Side-chain changes in a nanobody modelled against a Collinsella HPr domain-containing protein

The target, an HPr domain-containing protein from Collinsella, has the sequence MITISHVILSPQGLHARPIAQLCRCALDHASAIAVATRGNEADARDMVALMGLDARAGDELIITVEGPDEEPCAAAVRELCATAL

The starting design, a 126-residue nanobody, has the sequence DVQLVESGGGLVQAGGSLRLSCAASGFTFSRSVMYWGRQAPGKGREWVSGINEDGSSIAYASSVKGRFTISRDNAKNTLYLQMNNLKPEDTALYYCVKFDLDDSSPPYDDDADDYWGQGTQVTVSS

Co-folded model of the target and the binder:
């Protein structure tokens, strides 16, 4: 299990584009990706649940990646955070 | 071509209700995640409510939870937003959006990529 902590820098927060990218990443890997903030958690394969986190600029995302390909999956998640969040 | 046409906006007094509709064409509506967004004058865009393909997963922004209800009719290719107990701060251009998860090509951009309509104006007087 790999845990990633990322503070959202994008002024738009966790908006539709990074939600779609995160869901695509989750669907492309065997590992489970969970995204948590402010006491709520969503599976990254559920775009509506990610939207419902209502994460904003300045919020800390705690992202857990667990599975047989967790290393390349977590690397993709880190890249997404750095470029889109 | 994806087309989204919003309707049902108007001028309403605080405490009133409106029902917005979004007629969709040019894509398989029943296989698409949809949401409503809004943009108040001089403000950025914000999400309002989202709904998955069959309506089994629904989310609301905290500012509208308990007052707004999203729904869809896949036989009519139409997305709905029932807005109750409207407040002046709900005044905005409301637009429906298709989530685009699908791609072989790198989609670009920031907010406008999810294919959104021209919007319908909701004005709530105090």
């Amino acid at each position: 299990m790999i845990t990633i902590s990322h503070v959202i820098l994008s002024p738009q927060g966790l908006h539709a584009r990074p939600i779609a990218q995160l869901c695509r990443c989750a669907l492309d890997h065997a590992s489970a990706i969970a995204v948590a903030t402010r006491g709520n958690e969503a599976d990254a394969r559920d775009m509506v649940a990610l939207m419902g986190l209502d994460a904003r600029a300045g919020d800390e995302l705690i992202i857990t990646v667990e599975g047989p390909d967790e290393e390349p999956c977590a690397a993709a998640v880190r890249e997404l955070c750095a470029t889109a969040l | 071509d994806v087309q989204l046409v919003e309707s049902g906006g108007g001028l309403v007094q605080a405490g009133g209700s409106l029902r917005l509709s979004c007629a969709a064409s040019g894509f398989t509506f029943s296989r698409s995640v949809m949401y409503w967004g809004r943009q108040a004058p001089g403000k950025g865009r914000e999400w309002v409510s989202g709904i998955n393909e069959d309506g089994s997963s629904i989310a609301y922004a905290s500012s509208v939870k308990g007052r707004f209800t999203i729904s869809r009719d896949n036989a009519k290719n139409t997305l709905y937003l029932q807005m109750n107990n409207l407040k002046p701060e709900d005044t905005a251009l409301y637009y429906c959006v298709k989530f685009d998860l699908d791609d072989s090509s790198p989609p670009y951009d920031d907010d406008a990529d999810d294919y959104w309509g021209q919007g319908t104006q909701v004005t709530v007087s105090s």

The site is mostly helical. Target residues Ala16, Ala20, Cys23, Leu27, Met47, Val48 and Met51 offer nonpolar surface, accompanied by the charged Arg17, Arg24, Asp46 and Asp54. Initially, the nanobody's Val33 and Tyr35 (CDR1), Trp47 (framework), Ser57 and Ala59 (CDR2), and Phe99 and Leu101 (CDR3) pack against this site, while its Asp109 and Asp113 form salt bridges with target Arg17. Both chains are numbered sequentially, without an antibody numbering scheme. All structures and binding effects are computed estimates that no experiment has tested.

Step 1. Ala59Tyr and Leu101Val alter the starting design, where Ala59 rests on target Val48 and Leu101 on target Ala20, Cys23, Arg24 and Met47. The modelled interaction gets much weaker. Val101 reaches target Leu27 but loses Ala20 and Arg24, including a backbone hydrogen bond to the latter. Tyr59 lies on target Met51 and Gly52, and may crowd the nanobody's Trp47, which loses target Gly52 and Asp54.

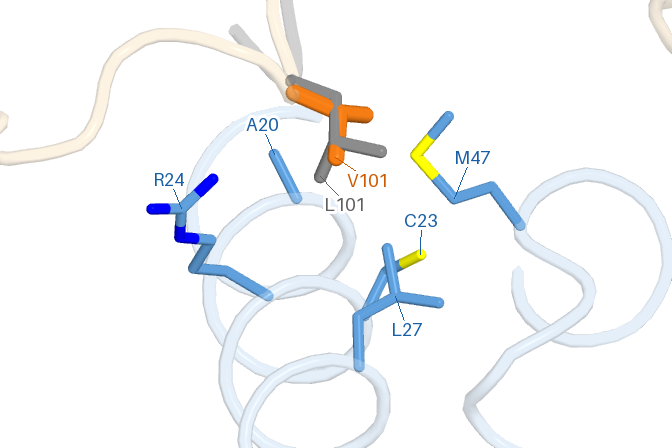
Leu101Val beside target Cys23, Arg24, Leu27 and Met47, with the old side chain gray, the new one orange and target residues blue. Each close-up shows one of several predicted models, with close polar atoms joined by dashes; a bond that most other predictions lack is treated as absent in the text.

Step 2. Gly50Ala changes a residue that only grazes target Val48 and Met51, and Phe99Met one that packs against target Ala16, Ile19, Met47 and Met51. The pair is predicted to improve binding and becomes the running best. Ala50 now rests on Val48, and Met99 keeps its predecessor's partners. The added methyl may fill a gap, or flexible methionine may fit better than a rigid ring.

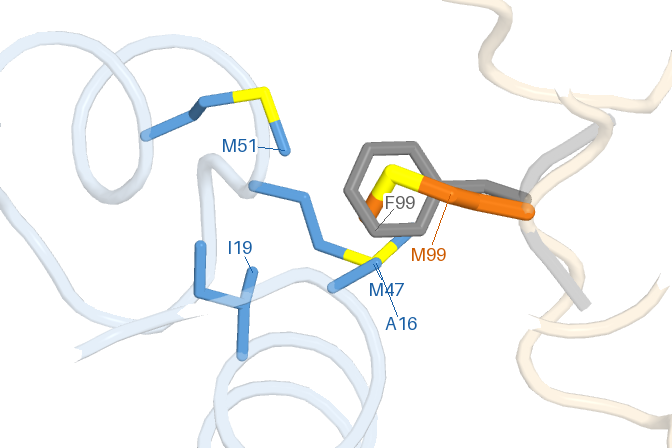
Phe99Met among target Ala16, Ile19, Met47 and Met51.

Step 3. Ala59His, Leu101Gln and Tyr108Gln replace, respectively, light contact with target Val48 and Gly52, the leucine's broad packing, and a faint touch on target Arg17. Computed binding goes down sharply. Gln101 retains only target Met47, suggesting that an amide suits this nonpolar patch poorly. His59 meets target Val48 and Ala49, Gln108 has no lasting partner, and the nanobody's Trp47 loses its hydrogen bond to target Asp54.

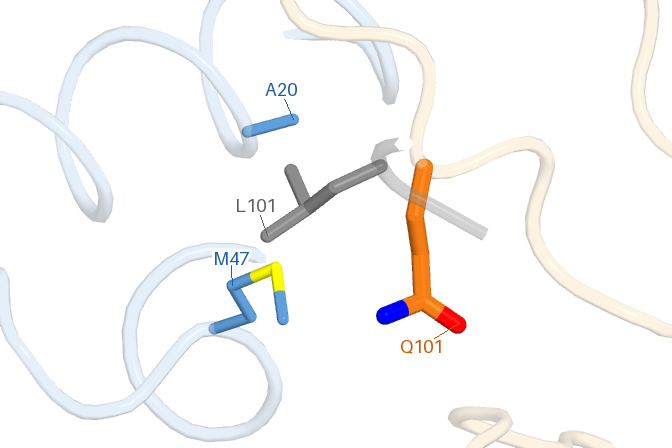
Leu101Gln near target Ala20 and Met47, with the old binder laid onto the new pose.

Step 4. Tyr35Leu removes a ring lying on target Ala16 and Met51, and is joined by Ala59Tyr, near target Val48, and Leu101Ile, over target Cys23 and its neighbours. This variant is predicted to bind far worse. Leu35 loses Ala16, and Ile101 loses target Ala20. As in step 1, Tyr59 occupies target Met51 and Gly52 while the nanobody's Trp47 leaves Gly52 and Asp54, again suggesting crowding.

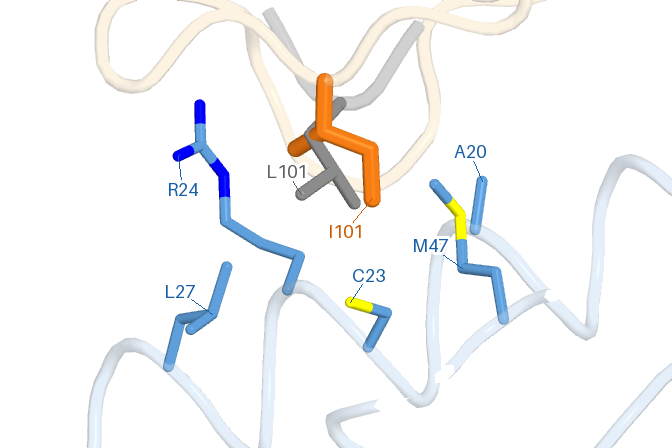
Leu101Ile beside target Ala20, Cys23, Arg24 and Met47.

Step 5. Ile51Gly and Ala59Ser change residues that brush target Val48, while Met99Leu and Leu101Ile change the two that flank target Met47. Together they are predicted to weaken binding. Ser59 gains a hydrogen bond to the Val48 backbone, but Leu99 gives up target Ile19 and Met51, and Ile101 trades target Ala20 for Leu27. Removing Ile51 might also loosen the nanobody's own packing, so the cause is uncertain.

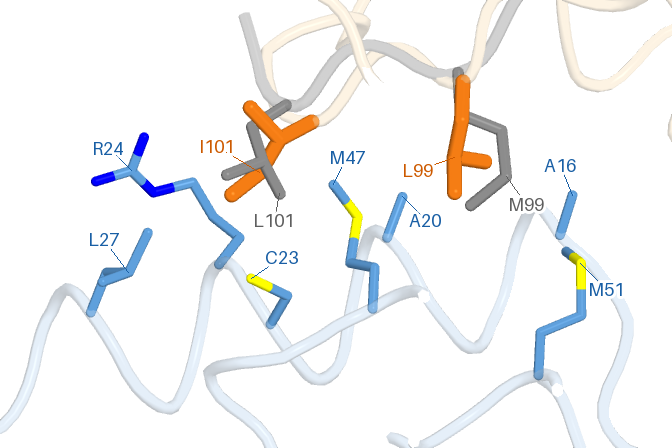
Leu101Ile and Met99Leu near target Ala16, Cys23, Leu27 and Met47.

Step 6. Ala50Gly and Met99Phe reverse step 2 at target Val48 and the Ala16–Met47 patch. Pro106Glu and Pro107Gly accompany them, replacing a proline that skims target Arg17 and one whose backbone hydrogen-bonds to it. Computed binding goes down. Gly50 scarcely reaches Val48, Phe99 exchanges target Met51 for Ala20, and positions 106 and 107 lose contact. Both the reversal and a more flexible loop could contribute.

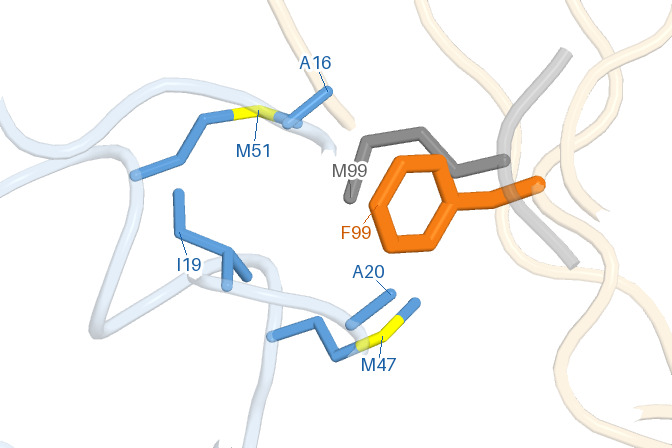
Met99Phe among target Ala16, Ile19, Ala20, Met47 and Met51.

Step 7. Ala50Val, Ile51Phe and Ala59Gly alter residues on or near target Val48, and Asp110Ser alters one with no regular partner. The set is predicted to impair binding severely. No reliable bound arrangement emerges, so new contacts cannot be described. A branched side chain may be too large at position 50, although the other mutations could be responsible.

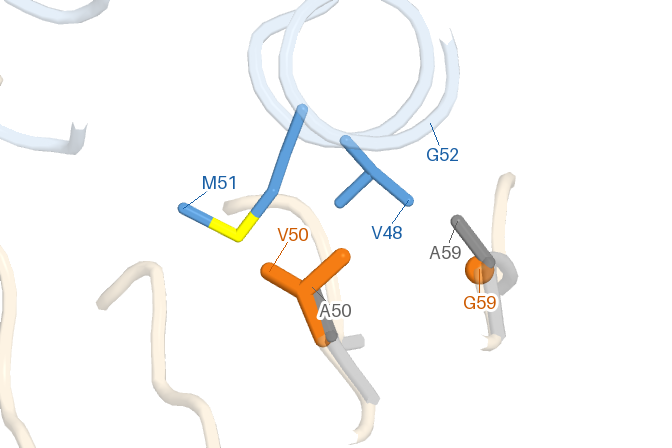
Ala50Val and Ala59Gly near target Val48, Met51 and Gly52, with the variant laid onto the earlier pose.

Step 8. Ala59Leu enlarges the residue beside target Val48 and Gly52, Met99Trp enlarges the one on target Ala16, Ile19, Met47 and Met51, and Asp110Asn neutralizes a noncontacting acid. The modelled interaction becomes much weaker. Trp99 keeps those partners and adds a hydrogen bond to the Ala16 backbone, yet the nanobody's Tyr35 loses Ala16. Leu59 settles on Met51 and Gly52, and the nanobody's Trp47 loses its bond to target Asp54. The larger side chains seem to gain contacts at their neighbours' expense.

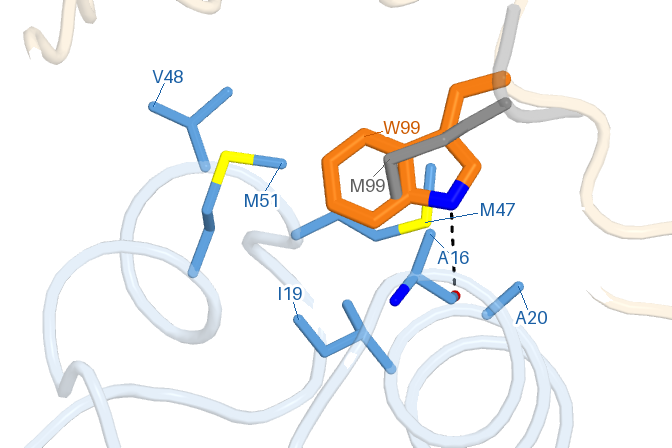
Met99Trp among target Ala16, Ile19, Met47 and Met51.

Step 9. Pro107Gly and Tyr108Glu affect, respectively, a backbone hydrogen bond and a slight contact with target Arg17, while Asp114Gln affects no steady contact. Computed binding is essentially unchanged, and the running best stays. Gly107 and Glu108 only graze Arg17, and Gln114 remains free. This stretch appears tolerant, which makes Pro107Gly a less likely cause of the decline in step 6.

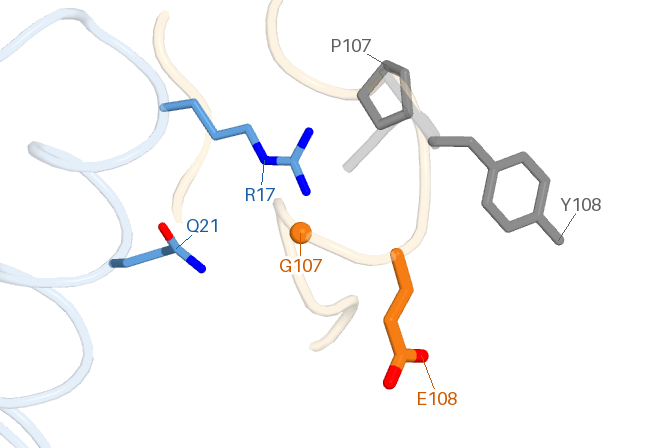
Pro107Gly and Tyr108Glu near target Arg17 and Gln21, with the old binder laid onto the new pose.

Step 10. Ala50Leu and Ile58Val change residues that pack on and skim target Val48, respectively, while Asp110Pro and Asp111Glu change two without stable partners. The variant is predicted to bind much worse, and its placement on the target is uncertain. As in step 7, position 50 may lack room for more than a methyl, though proline could also distort CDR3.

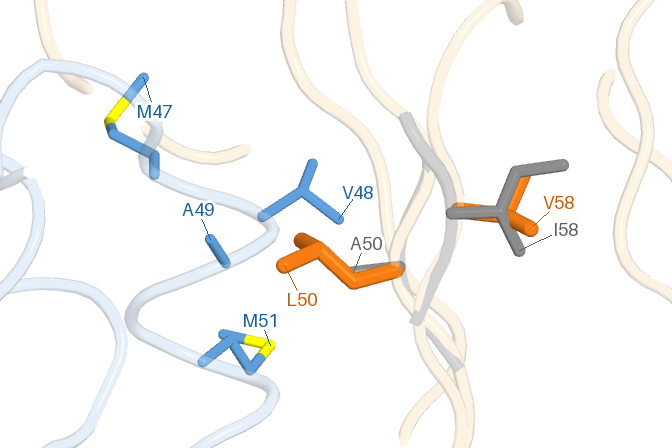
Ala50Leu and Ile58Val near target Met47, Val48 and Met51, with the variant laid onto the earlier pose.

Step 11. Tyr35Asn and Met99Trp replace residues that share target Ala16 and Met51, and Asp113Tyr replaces one that now just brushes Ala16. The combination is predicted to impair binding. Trp99 preserves the methionine's partners, but neither Asn35 nor Tyr113 holds a contact. The nanobody's Trp47 loses target Gly52 and Asp54 even with Ala59 intact, perhaps because Tyr35 helps seat that face.

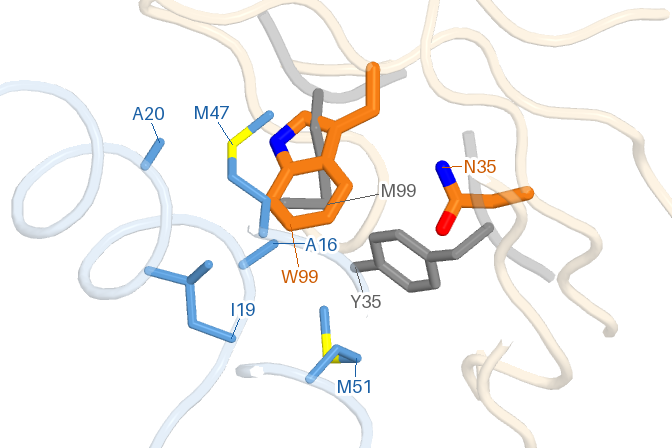
Met99Trp and Tyr35Asn near target Ala16, Ile19, Met47 and Met51.

Step 12. Met99Leu revisits the patch at target Ala16 and Met47. With it come Asp102Tyr and Asp113Asn, at residues grazing target Arg24 and Ala16, respectively, and Ala112Asp, at one without contacts. The modelled interaction gets stronger, and all four enter the running best. Tyr102 packs on Arg24, Asn113 on target Arg17 and Ala20, and Asp112 lightly touches Arg17. Leu99 keeps only Ala16 and Met47, as in step 5, so the gain may come from the new packing on the arginines.

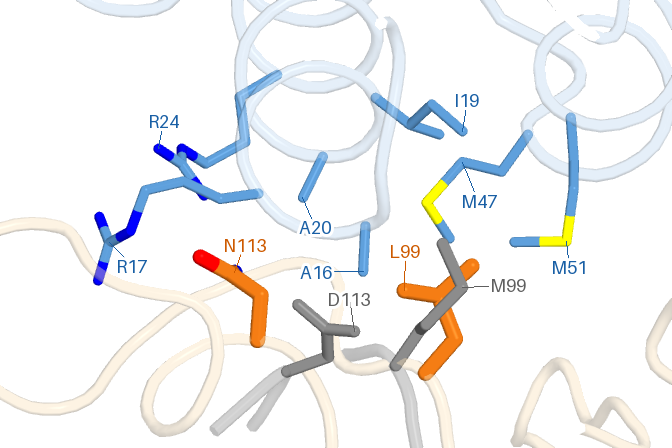
Met99Leu and Asp113Asn near target Ala16, Arg17, Ala20 and Met47.

Step 13. Asp103Pro, Asp110Gln and Asp114Thr remove three CDR3 acids, of which only Asp114 packs on the target, at Ala16. They are predicted to strengthen binding and are carried forward. Pro103 skims target Arg24, Thr114 skims Ala16, and Gln110 has no steady partner. These contacts do not explain the gain; a stiffer loop or less repulsion among its acids might.

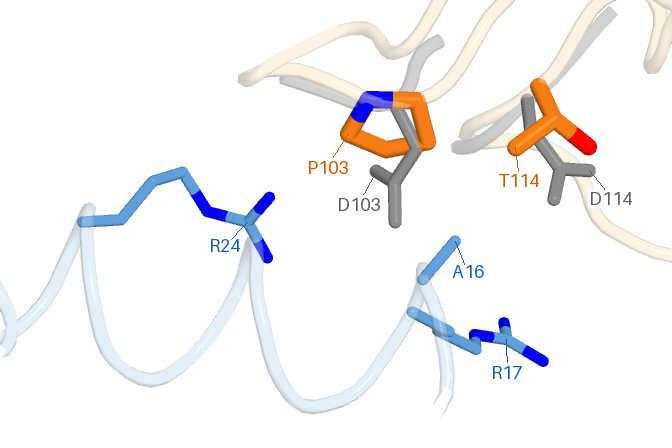
Asp114Thr and Asp103Pro near target Ala16, Arg17 and Arg24.

Step 14. Leu99Phe acts at target Ala16 and Met47, and Asn113Ile at target Arg17 and Ala20. Ile58Val and Asp111Ile change residues lightly touching target Val48 and His15–Arg17, respectively. Computed binding falls steeply. Ile111 gains target Ala20, Gln21 and Arg24 and a backbone hydrogen bond to Arg17, but Ile113 disengages. The nanobody's Ala50 and Ser57 lose Val48, and Ser57 its hydrogen bond to target Asp46, suggesting that rearranging CDR3 compromises CDR2.

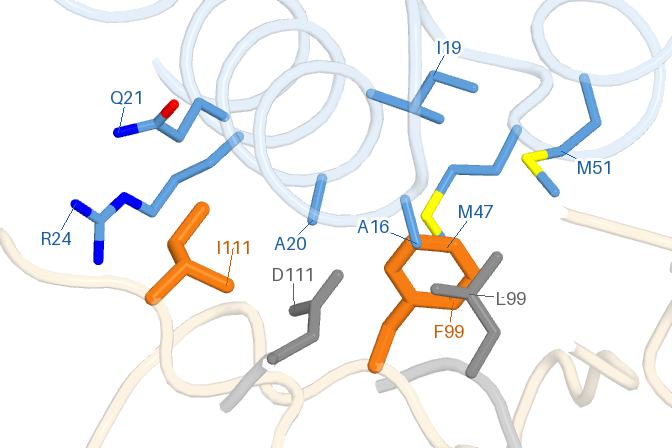
Leu99Phe and Asp111Ile near target Ala16, Ala20, Gln21, Arg24 and Met47.

Step 15. Tyr35Phe, Ser57Gly, Leu101Phe and Pro103Tyr alter, in order, packing on target Met51, contact with target Asp46 and Val48, packing on target Cys23, Arg24, Leu27 and Met47, and a faint touch on Arg24. Binding is predicted to be far worse, and the nanobody shifts. Phe35 keeps Met51, but Gly57 lacks the hydroxyl that bonded to Asp46. Phe101 and its neighbour Tyr102 no longer pack on Arg24, possibly because the ring at 101 is too bulky.

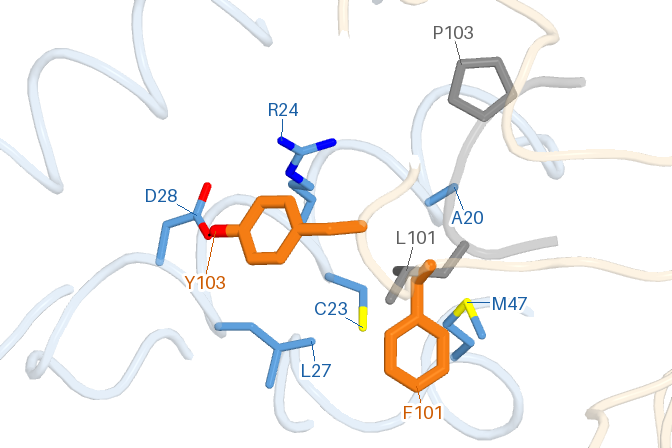
Leu101Phe and Pro103Tyr near target Cys23, Arg24, Leu27 and Asp28.

Step 16. Asn52Phe and Ser57Tyr place rings where the old residues grazed target Val48 and bonded to target Asp46, respectively. Leu99Tyr changes the contact with target Ala16 and Met47, and Asp112His replaces an acid now salt-bridged to target Arg17. The modelled interaction weakens greatly, with no dependable bound structure. Crowding and loss of the charge pair are both plausible causes.

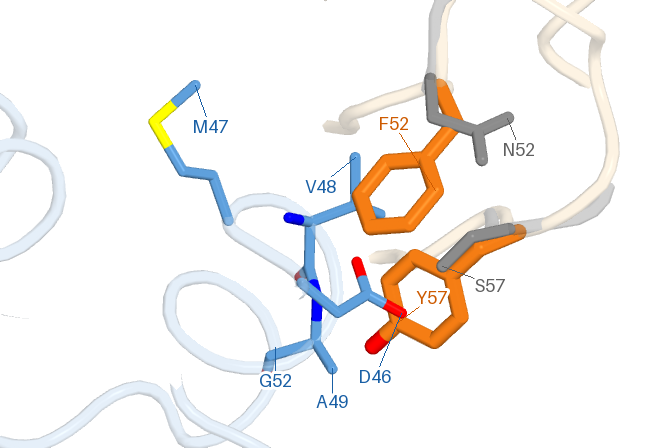
Ser57Tyr and Asn52Phe near target Asp46, Met47 and Val48, with the variant laid onto the earlier pose.

Step 17. Asn52Leu and Ser57Asp alter the residues facing target Val48 and Asp46, and Pro103Val alters the slight contact with target Arg24. These mutations are predicted to weaken binding drastically, leaving the bound arrangement unresolved. Asp57 would put a negative charge beside Asp46 where serine offers a hydrogen bond, so repulsion is a reasonable but unproven explanation.

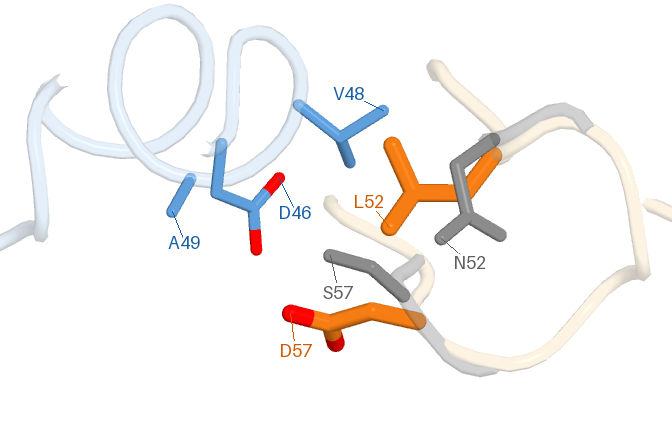
Ser57Asp and Asn52Leu near target Asp46, Val48 and Ala49, with the variant laid onto the earlier pose.

The best design overall comes from step 13. It has a confidently modelled interface and is predicted to bind far better than the starting design. It carries Gly50Ala, Phe99Leu, Asp102Tyr, Asp103Pro, Asp110Gln, Ala112Asp, Asp113Asn and Asp114Thr, giving the sequence DVQLVESGGGLVQAGGSLRLSCAASGFTFSRSVMYWGRQAPGKGREWVSAINEDGSSIAYASSVKGRFTISRDNAKNTLYLQMNNLKPEDTALYYCVKLDLYPSSPPYDQDDNTYWGQGTQVTVSS

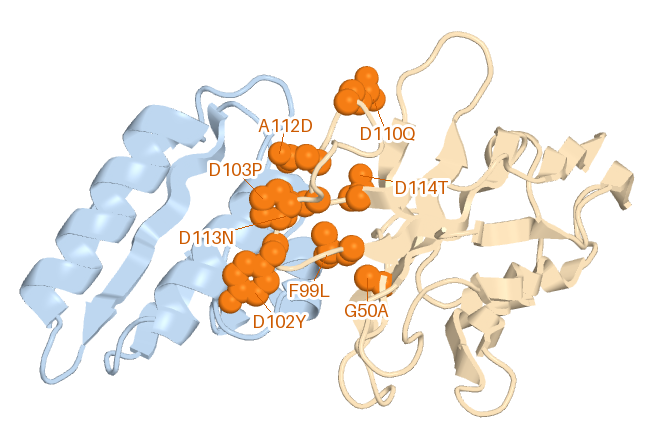
The final complex, with the target pale blue, the binder pale orange and side chains that differ from the start as orange spheres.

Although no mutation is tested alone, the predictions favor a consistent pattern. Target Met47 and its surroundings suit moderately sized nonpolar side chains: the binder's Val33, leucine or methionine at 99, and Leu101, which also covers target Cys23, Arg24 and Leu27. The binder's Tyr35 and Trp47 cover target Met51, with Trp47 hydrogen-bonded to target Asp54. Around target Val48, small residues are favored, namely alanine at 50 and 59 and a serine at 57 that can bond to target Asp46. The target's arginines suit Tyr102 packed on Arg24, and Asp112 and Asn113 against Arg17, while the binder's other CDR3 acids at 103, 110 and 114 appear dispensable.

The predictions argue against bulky residues at binder positions 50, 57 and 59, an acid facing target Asp46, aromatic rings at 99, and any of the tested replacements for Tyr35 or Leu101. They also discourage new contacts that come at the cost of the existing hold on target Val48 and Asp54.